The target was the EH domain of Increased rDNA silencing protein 4 from Pyricularia oryzae.

Target sequence: ERRRYEALWASNRGLLLPPKDGGVGQQHQQQQPEDLVANVVVRDLWSRSRLPHDELAEVWDLVDLGRRGSLSKEEFVVGMWLIDMRLRGRKIPPRVSQSVWDSVKGL

Starting nanobody, numbered sequentially along the chain: EVQLVESGGGLVQPGGSLRLSCAASGFTGFIYMMGWFRQAPGQEREFVALIKMYNGRADYEDSAKGRFTISRDNAKNTVYLQMNSLKPEDTGVYFCAATVLFGRGRDEYDYWGQGTQVTVSS

The two are predicted to dock like this:
């Protein structure tokens, strides 16, 4: 499970970053975009789960600690885990516990 | 085709109320966030309120807080702005906006309506 999530992150990091933001048409360069997965890429990947998009929005908001339009590796992996929990019939929790974040620290 | 259609604008006296509606159609995916903006003649468009469609959480610009309430009806892909205690300073064209993208900030929307006029005048 974790190895699969890391492989998906590795395949998608840096893609479409930085995307055009609303109203400007171009984005200023960031120092290390390769370590992030853009929201458009995440939306596409997570939509493949066939979960309702309201649930995907809920998962995004639970893991998006950086609030920068993209997810770090740790945030992406926890998001994938939440989606897999939901696909197995478990409920999305109202928050992600610190122990879960600790388990992915340093990825 | 994606459309956002505002309605409910009009002329009211100071202290009056209006309810704006914005109906969204033509979206192929879910809408993450919708919002209201206003623009007075010769001014930049200003944020008024937003709502996240999946959970109903709202945020407001300071002058609207306590007077305006944004709400949603997900079955109709529609948001409303109830505006109470209107002031002449609230006069302007009110635009509805929407985004389907996660992680957008309060001023970042990809789709915009044509606007509805609100005039507060004695």
């Amino acid at each position: 499970e974790r190895r699969r999530y890391e492989a998906l992150w590795a395949s998608n990091r840096g893609l479409l970053l930085p995307p055009k933001d609303g109203g400007v048409g171009q984005q200023h360069q960031q120092q290390q975009p390769e370590d992030l997965v853009a929201n458009v890429v995440v939306r596409d990947l997570w939509s493949r789960s066939r979960l309702p998009h309201d649930e995907l929005a809920e998962v995004w908001d639970l893991v998006d600690l950086g609030r920068r339009g993209s997810l770090s590796k740790e945030e992406f992996v926890v998001g994938m885990w939440l989606i897999d929990m939901r696909l197995r019939g478990r409920k999305i929790p109202p928050r992600v516990s610190q122990s879960v974040w600790d388990s992915v620290k340093g990825l | 085709e994606v459309q956002l259609v505002e309605s409910g604008g009009g002329l009211v006296q100071p202290g009056g109320s209006l309810r704006l509606s914005c109906a969204a159609s033509g979206f192929t995916g879910f809408i993450y966030m919708m919002g209201w903006f206003r623009q007075a003649p010769g001014q930049e468009r200003e944020f008024v309120a937003l709502i996240k469609m999946y959970n109903g959480r709202a945020d407001y610009e300071d002058s609207a807080k306590g007077r305006f309430t944004i709400s949603r009806d997900n079955a109709k892909n529609t948001v409303y702005l109830q505006m109470n205690s209107l002031k002449p300073e609230d006069t302007g064209v009110y635009f509805c906006a929407a985004t389907v993208l996660f992680g957008r900030g309060r001023d970042e929307y990809d789709y915009w309506g044509q606007g509805t006029q609100v005039t507060v005048s004695s």

All structures and binding outcomes here were computed predictions, not measurements.

The first mutant had leucine in place of Phe30, a CDR1 residue that rested against the target's His53 and Ala57. The predicted outcome was a loss of binding, so the starting design remained the running best. The mutant could not be placed on the target with confidence, leaving no contacts to explain the loss.

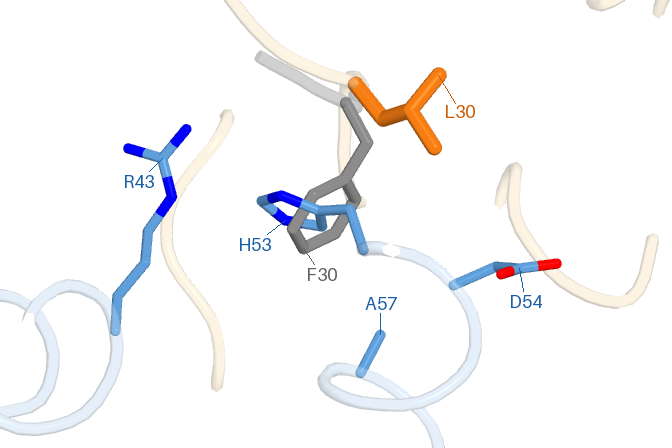
Leucine (orange) in place of Phe30 (gray), with the target's Arg43, His53, Asp54 and Ala57 in blue. Each close-up shows one of several predicted models, with close polar atoms joined by dashes; the text follows the consensus of the predictions, so the two can differ.

Asparagine in place of Phe30 removed the same ring from the target's His53 and Ala57. According to the prediction, this mutant bound better, and it became the running best. Asn30 hydrogen-bonded to target Asp54, and the binder shifted. In CDR3, Val100's backbone hydrogen bond moved from target Arg43 to His53, Phe102's moved from Asn39 to Arg43, and Leu101 left Val40 for Arg43. A short polar side chain may have suited the nearby acid better than a hydrophobic one.

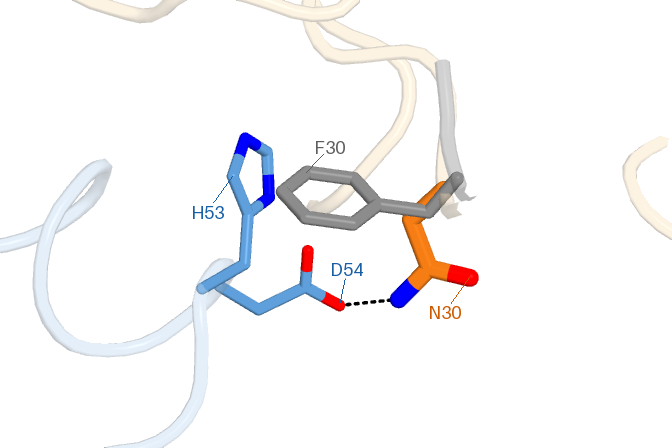
Asparagine in place of Phe30 near target His53 and Asp54, with the old binder laid onto the new pose.

Next came glutamine in place of Asn30, which bonded to target Asp54, and methionine in place of Gly103, whose backbone bonded to target Asn39. The pair rendered the modelled binder less sticky and was dropped. Both bonds survived, and Met103 lay against target Val42, Arg43, Trp46, Leu56 and Trp60. The binder shifted, however: Tyr32 left target Asp61 for His53 and Asp54, Tyr54 stopped packing against Asp61, and Arg106 made a backbone bond with target Arg67. The losses around Asp61 may have outweighed the new packing.

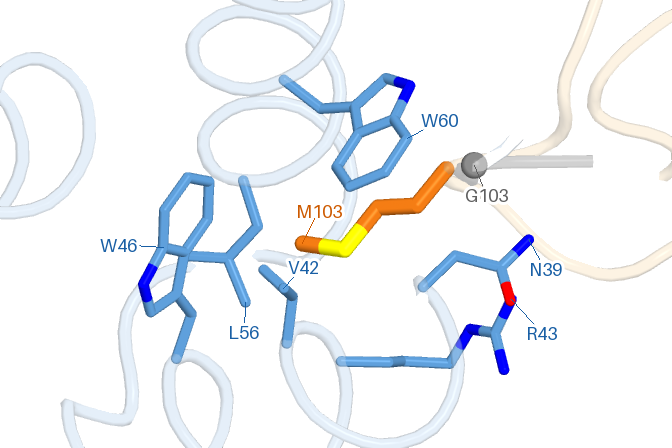
Methionine in place of Gly103, with target Asn39, Val42, Arg43, Trp46, Leu56 and Trp60.

Glycine in place of Asn30, the partner of target Asp54, was combined with asparagine in place of Arg57, a CDR2 residue without lasting target contact. The computed verdict was an improved binder, and both mutations were carried forward. Gly30's backbone bonded to target Arg43, while Asn57 stayed unengaged. Val100 returned from target His53 to Arg43, Leu101 returned to Val40, and Phe102 lost its backbone bond to Arg43. Glycine perhaps let the loop settle closer, though neither mutation was tested alone.

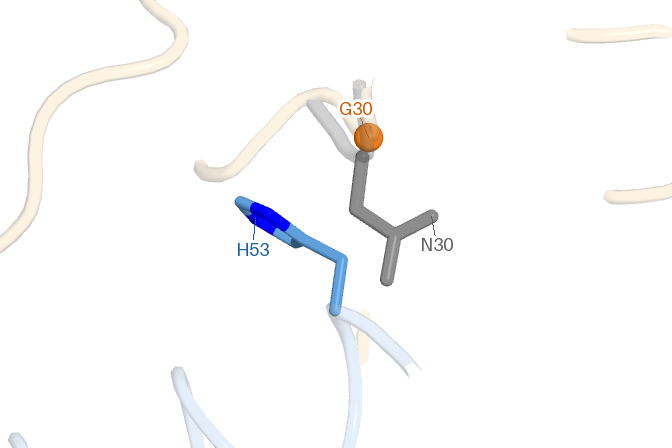
Glycine in place of Asn30 near target His53, with the old binder laid onto the new pose.

Isoleucine in place of Met53 changed a CDR2 residue that had no stable contact with the target. The binder was expected to bind about as tightly, and methionine stayed. Isoleucine found no partner either, which probably explained the indifference.

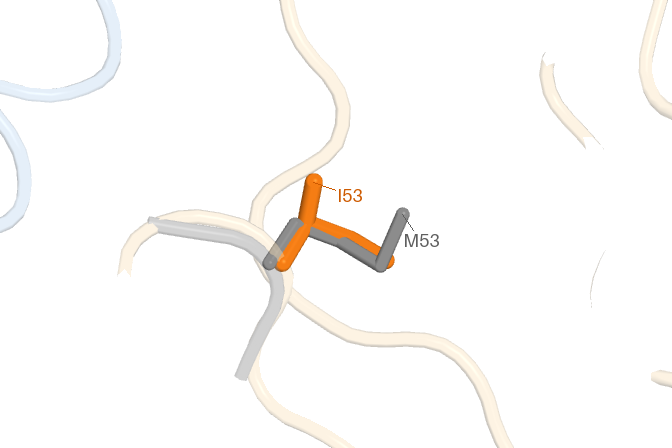
Isoleucine in place of Met53, with no target residue near enough to draw.

Another mutant had serine in place of Gly29, which grazed target Arg43, and threonine in place of Val100, which leaned on that arginine and bonded to it through the backbone. The mutations boosted predicted affinity and joined the running best. Ser29 made no lasting contact, but Thr100 hydrogen-bonded to Arg43. The backbones of Thr100 and Gly30 bonded to target His53, and Leu101 added packing against Arg43. Threonine keeps valine's branched shape while offering arginine a hydroxyl, a plausible benefit that could not be separated from serine's effect.

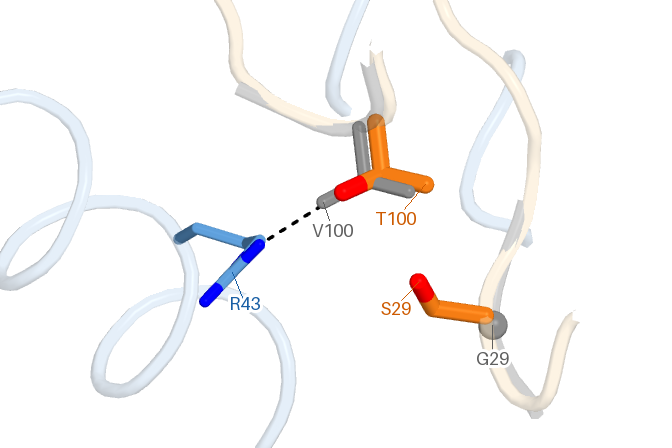
Threonine in place of Val100 and serine in place of Gly29, with target Arg43.

Arginine in place of Lys52 altered the CDR2 residue that formed a salt bridge with target Asp61. The predicted outcome was no real change in binding, so lysine was retained. Arginine made the same bridge, suggesting that either positive side chain could serve.

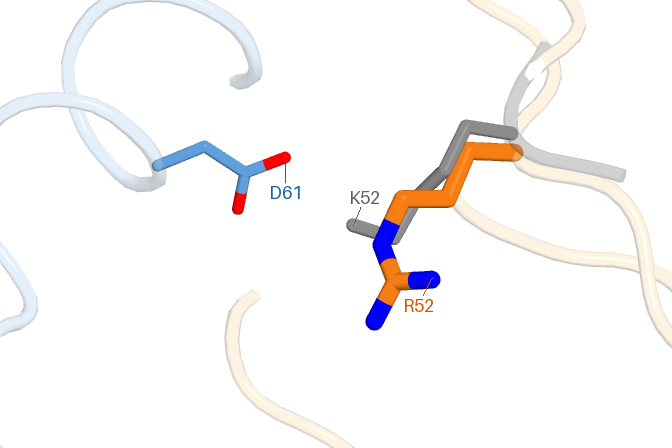
Arginine in place of Lys52, with target Asp61.

Asparagine in place of Tyr32 came with glutamate in place of Thr100. The tyrosine had covered target Ala57 and Asp61 and hydrogen-bonded to the latter, while the threonine had bonded to target Arg43 and His53. By the prediction, this mutant bound worse than the running best and was set aside. Glu100 formed a salt bridge with Arg43 and kept the backbone bond to His53, but Asn32 only brushed His53 and Ala57, and the binder's Gly30 lost its His53 bond. The new charge pair apparently could not make up for the missing ring.

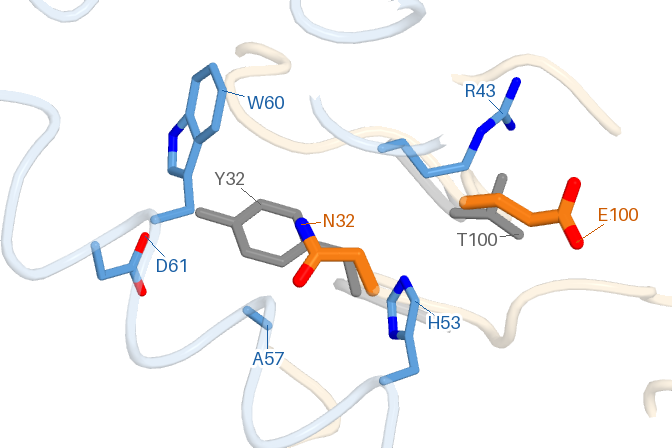
Asparagine in place of Tyr32 and glutamate in place of Thr100, with target Arg43, His53, Ala57, Trp60 and Asp61.

Leucine in place of Ile31, which skimmed target His53, was paired with phenylalanine in place of Thr100, which bonded to target Arg43 and His53. The computed verdict was an impaired binder, and neither mutation was kept. Leu31 remained peripheral. Phe100 lay against Arg43 without threonine's hydrogen bonds, and Leu101 lost touch with that arginine, although Ser29 gained a bond to it. Losing the polar contacts at position 100 was a likely cause.

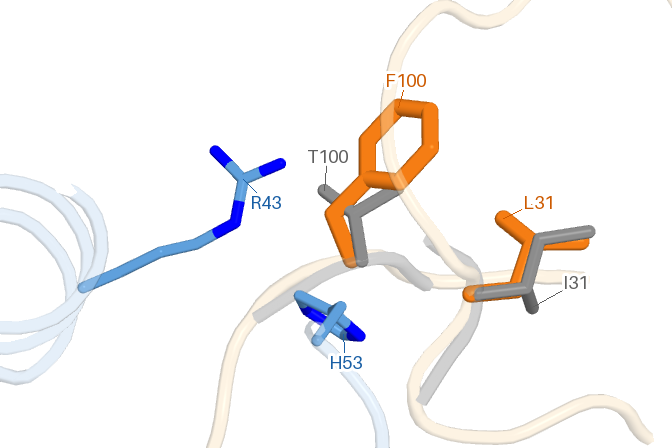
Phenylalanine in place of Thr100 and leucine in place of Ile31, with target Arg43 and His53.

The next mutant carried serine in place of Tyr54 and proline in place of Phe102. Tyr54 had spanned target Asp54, Ala57, Glu58 and Asp61, hydrogen-bonding to Asp61. Phe102 had nestled among target Arg43, His53, Leu56, Ala57 and Trp60, its backbone bonded to Asn39. The pair made the modelled binder far less sticky and was discarded. Ser54 touched target Asp54 and, like the binder's Asn55, bonded to Glu58. Pro102 kept the backbone bond but reached only Asn39 and Trp60, and Thr100 lost its bond to target His53. Removing both rings probably stripped away much of the buried surface.

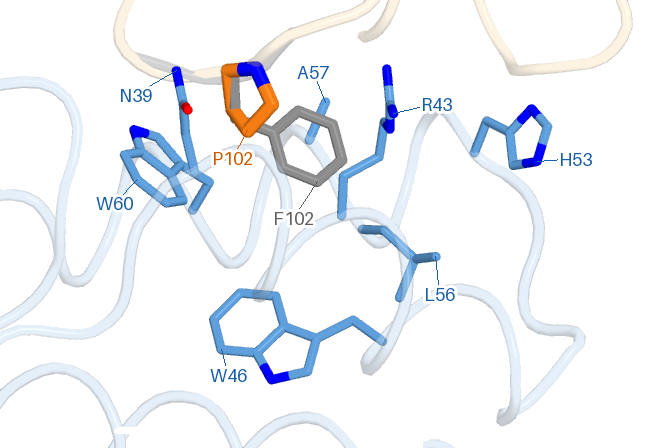
Proline in place of Phe102, with target Asn39, Arg43, Trp46, His53, Leu56, Ala57 and Trp60.

Serine in place of Tyr54, the ring lying along the target's acidic helix, was then combined with arginine in place of the unengaged Asn57. This binder was expected to bind less tightly, and the running best stood. Arg57 found no stable partner. Ser54 and Asn55 both touched and bonded to target Glu58, but serine missed Ala57 and Asp61, while Gly30, Thr100 and Phe102 lost contacts with target His53. Serine seemed too short to do tyrosine's job.

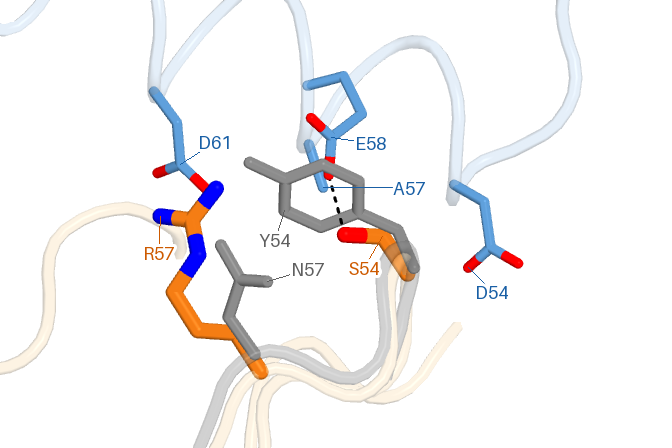
Serine in place of Tyr54 and arginine in place of Asn57, with target Asp54, Ala57, Glu58 and Asp61.

Serine in place of Gly30, whose backbone bonded to target His53, accompanied proline in place of Phe102, which filled the patch around target Leu56 and Trp60. The mutations severely compromised predicted affinity and were dropped. Ser30 touched and bonded to His53, though Thr100 lost its bond there. Pro102 still bonded to target Asn39 but packed only against Trp60. Both proline mutants thus suffered large losses, pointing to the missing phenyl ring or proline's rigid backbone, although neither isolated that mutation.

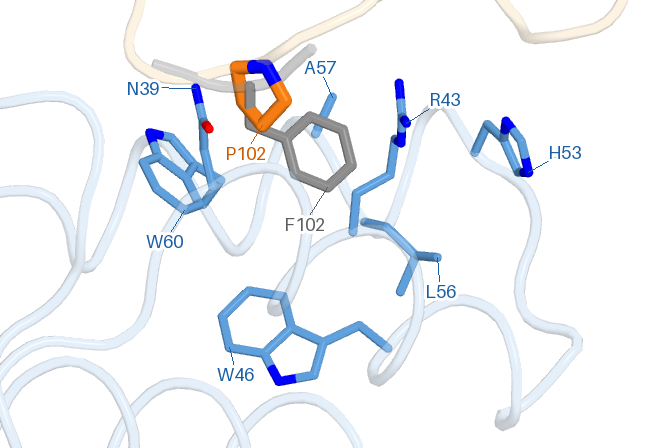
Proline in place of Phe102, shown beside target Asn39, Arg43, Trp46, His53, Leu56, Ala57 and Trp60.

Phenylalanine in place of Gly30, a backbone partner of target His53, was tried with tryptophan in place of Met53, which had no lasting contact. The predicted outcome was a large loss of binding, and the running best was unchanged. Phe30 rested on His53, while Trp53 stayed unengaged. Thr100 traded its hydrogen bonds for a backbone bond to target Arg43, and Phe102 lost target His53 while gaining Val42. Bulk at position 30 may have crowded CDR3 away from His53, though tryptophan could also have contributed.

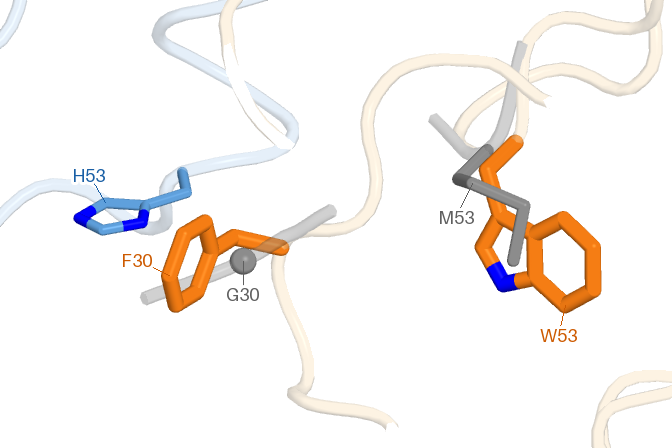
Phenylalanine in place of Gly30 and tryptophan in place of Met53, with target His53.

Histidine in place of Tyr54, which stretched from target Asp54 to Asp61, came with valine in place of Leu101, which touched target Val40 and Arg43. According to the prediction, the mutant bound worse than the running best, and it was not kept. His54 retained most of tyrosine's contacts, including the bond to Asp61, but no longer packed against that residue. Val101 touched target Asn39 and Val40 but missed Arg43. Both smaller side chains may have lacked the necessary reach.

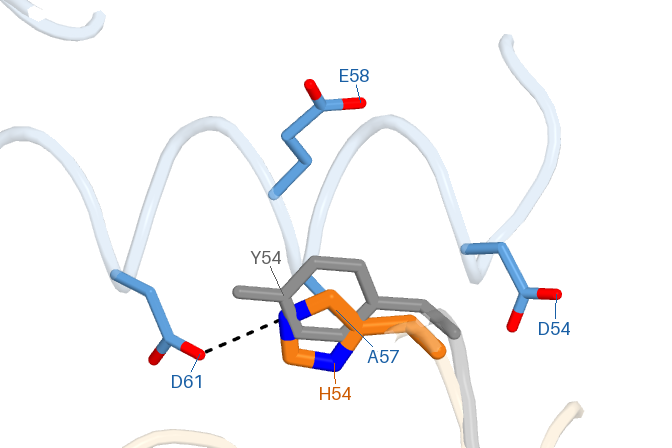
Histidine in place of Tyr54, with target Asp54, Ala57, Glu58 and Asp61.

The overall best design had serine in place of Gly29, glycine in place of Phe30, asparagine in place of Arg57 and threonine in place of Val100. It was predicted to bind far better than the start, with a confidently modelled interface.

Final sequence: EVQLVESGGGLVQPGGSLRLSCAASGFTSGIYMMGWFRQAPGQEREFVALIKMYNGNADYEDSAKGRFTISRDNAKNTVYLQMNSLKPEDTGVYFCAATTLFGRGRDEYDYWGQGTQVTVSS

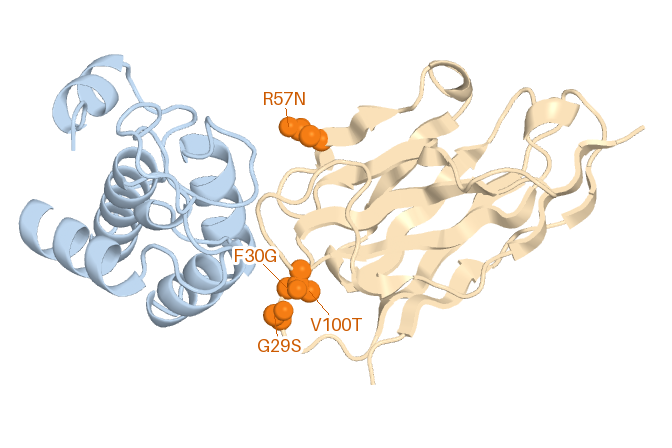
The final complex, with the target pale blue, the binder pale orange and the side chains that differ from the start as orange spheres.

The predictions favored a binder with an aromatic Phe102 on the target's hydrophobic patch at Leu56, Ala57 and Trp60, and with Tyr32, Tyr54 and a positive residue at position 52 gathered around target Asp61. Near target Val40, Arg43 and His53, they favored a small hydroxyl-bearing residue at binder position 100, leucine at 101 and glycine at 30. They disfavored bulky hydrophobic residues at 30 and, on the evidence of paired mutations only, smaller replacements for either tyrosine, phenylalanine at 100, valine at 101, methionine at 103 and especially proline at 102.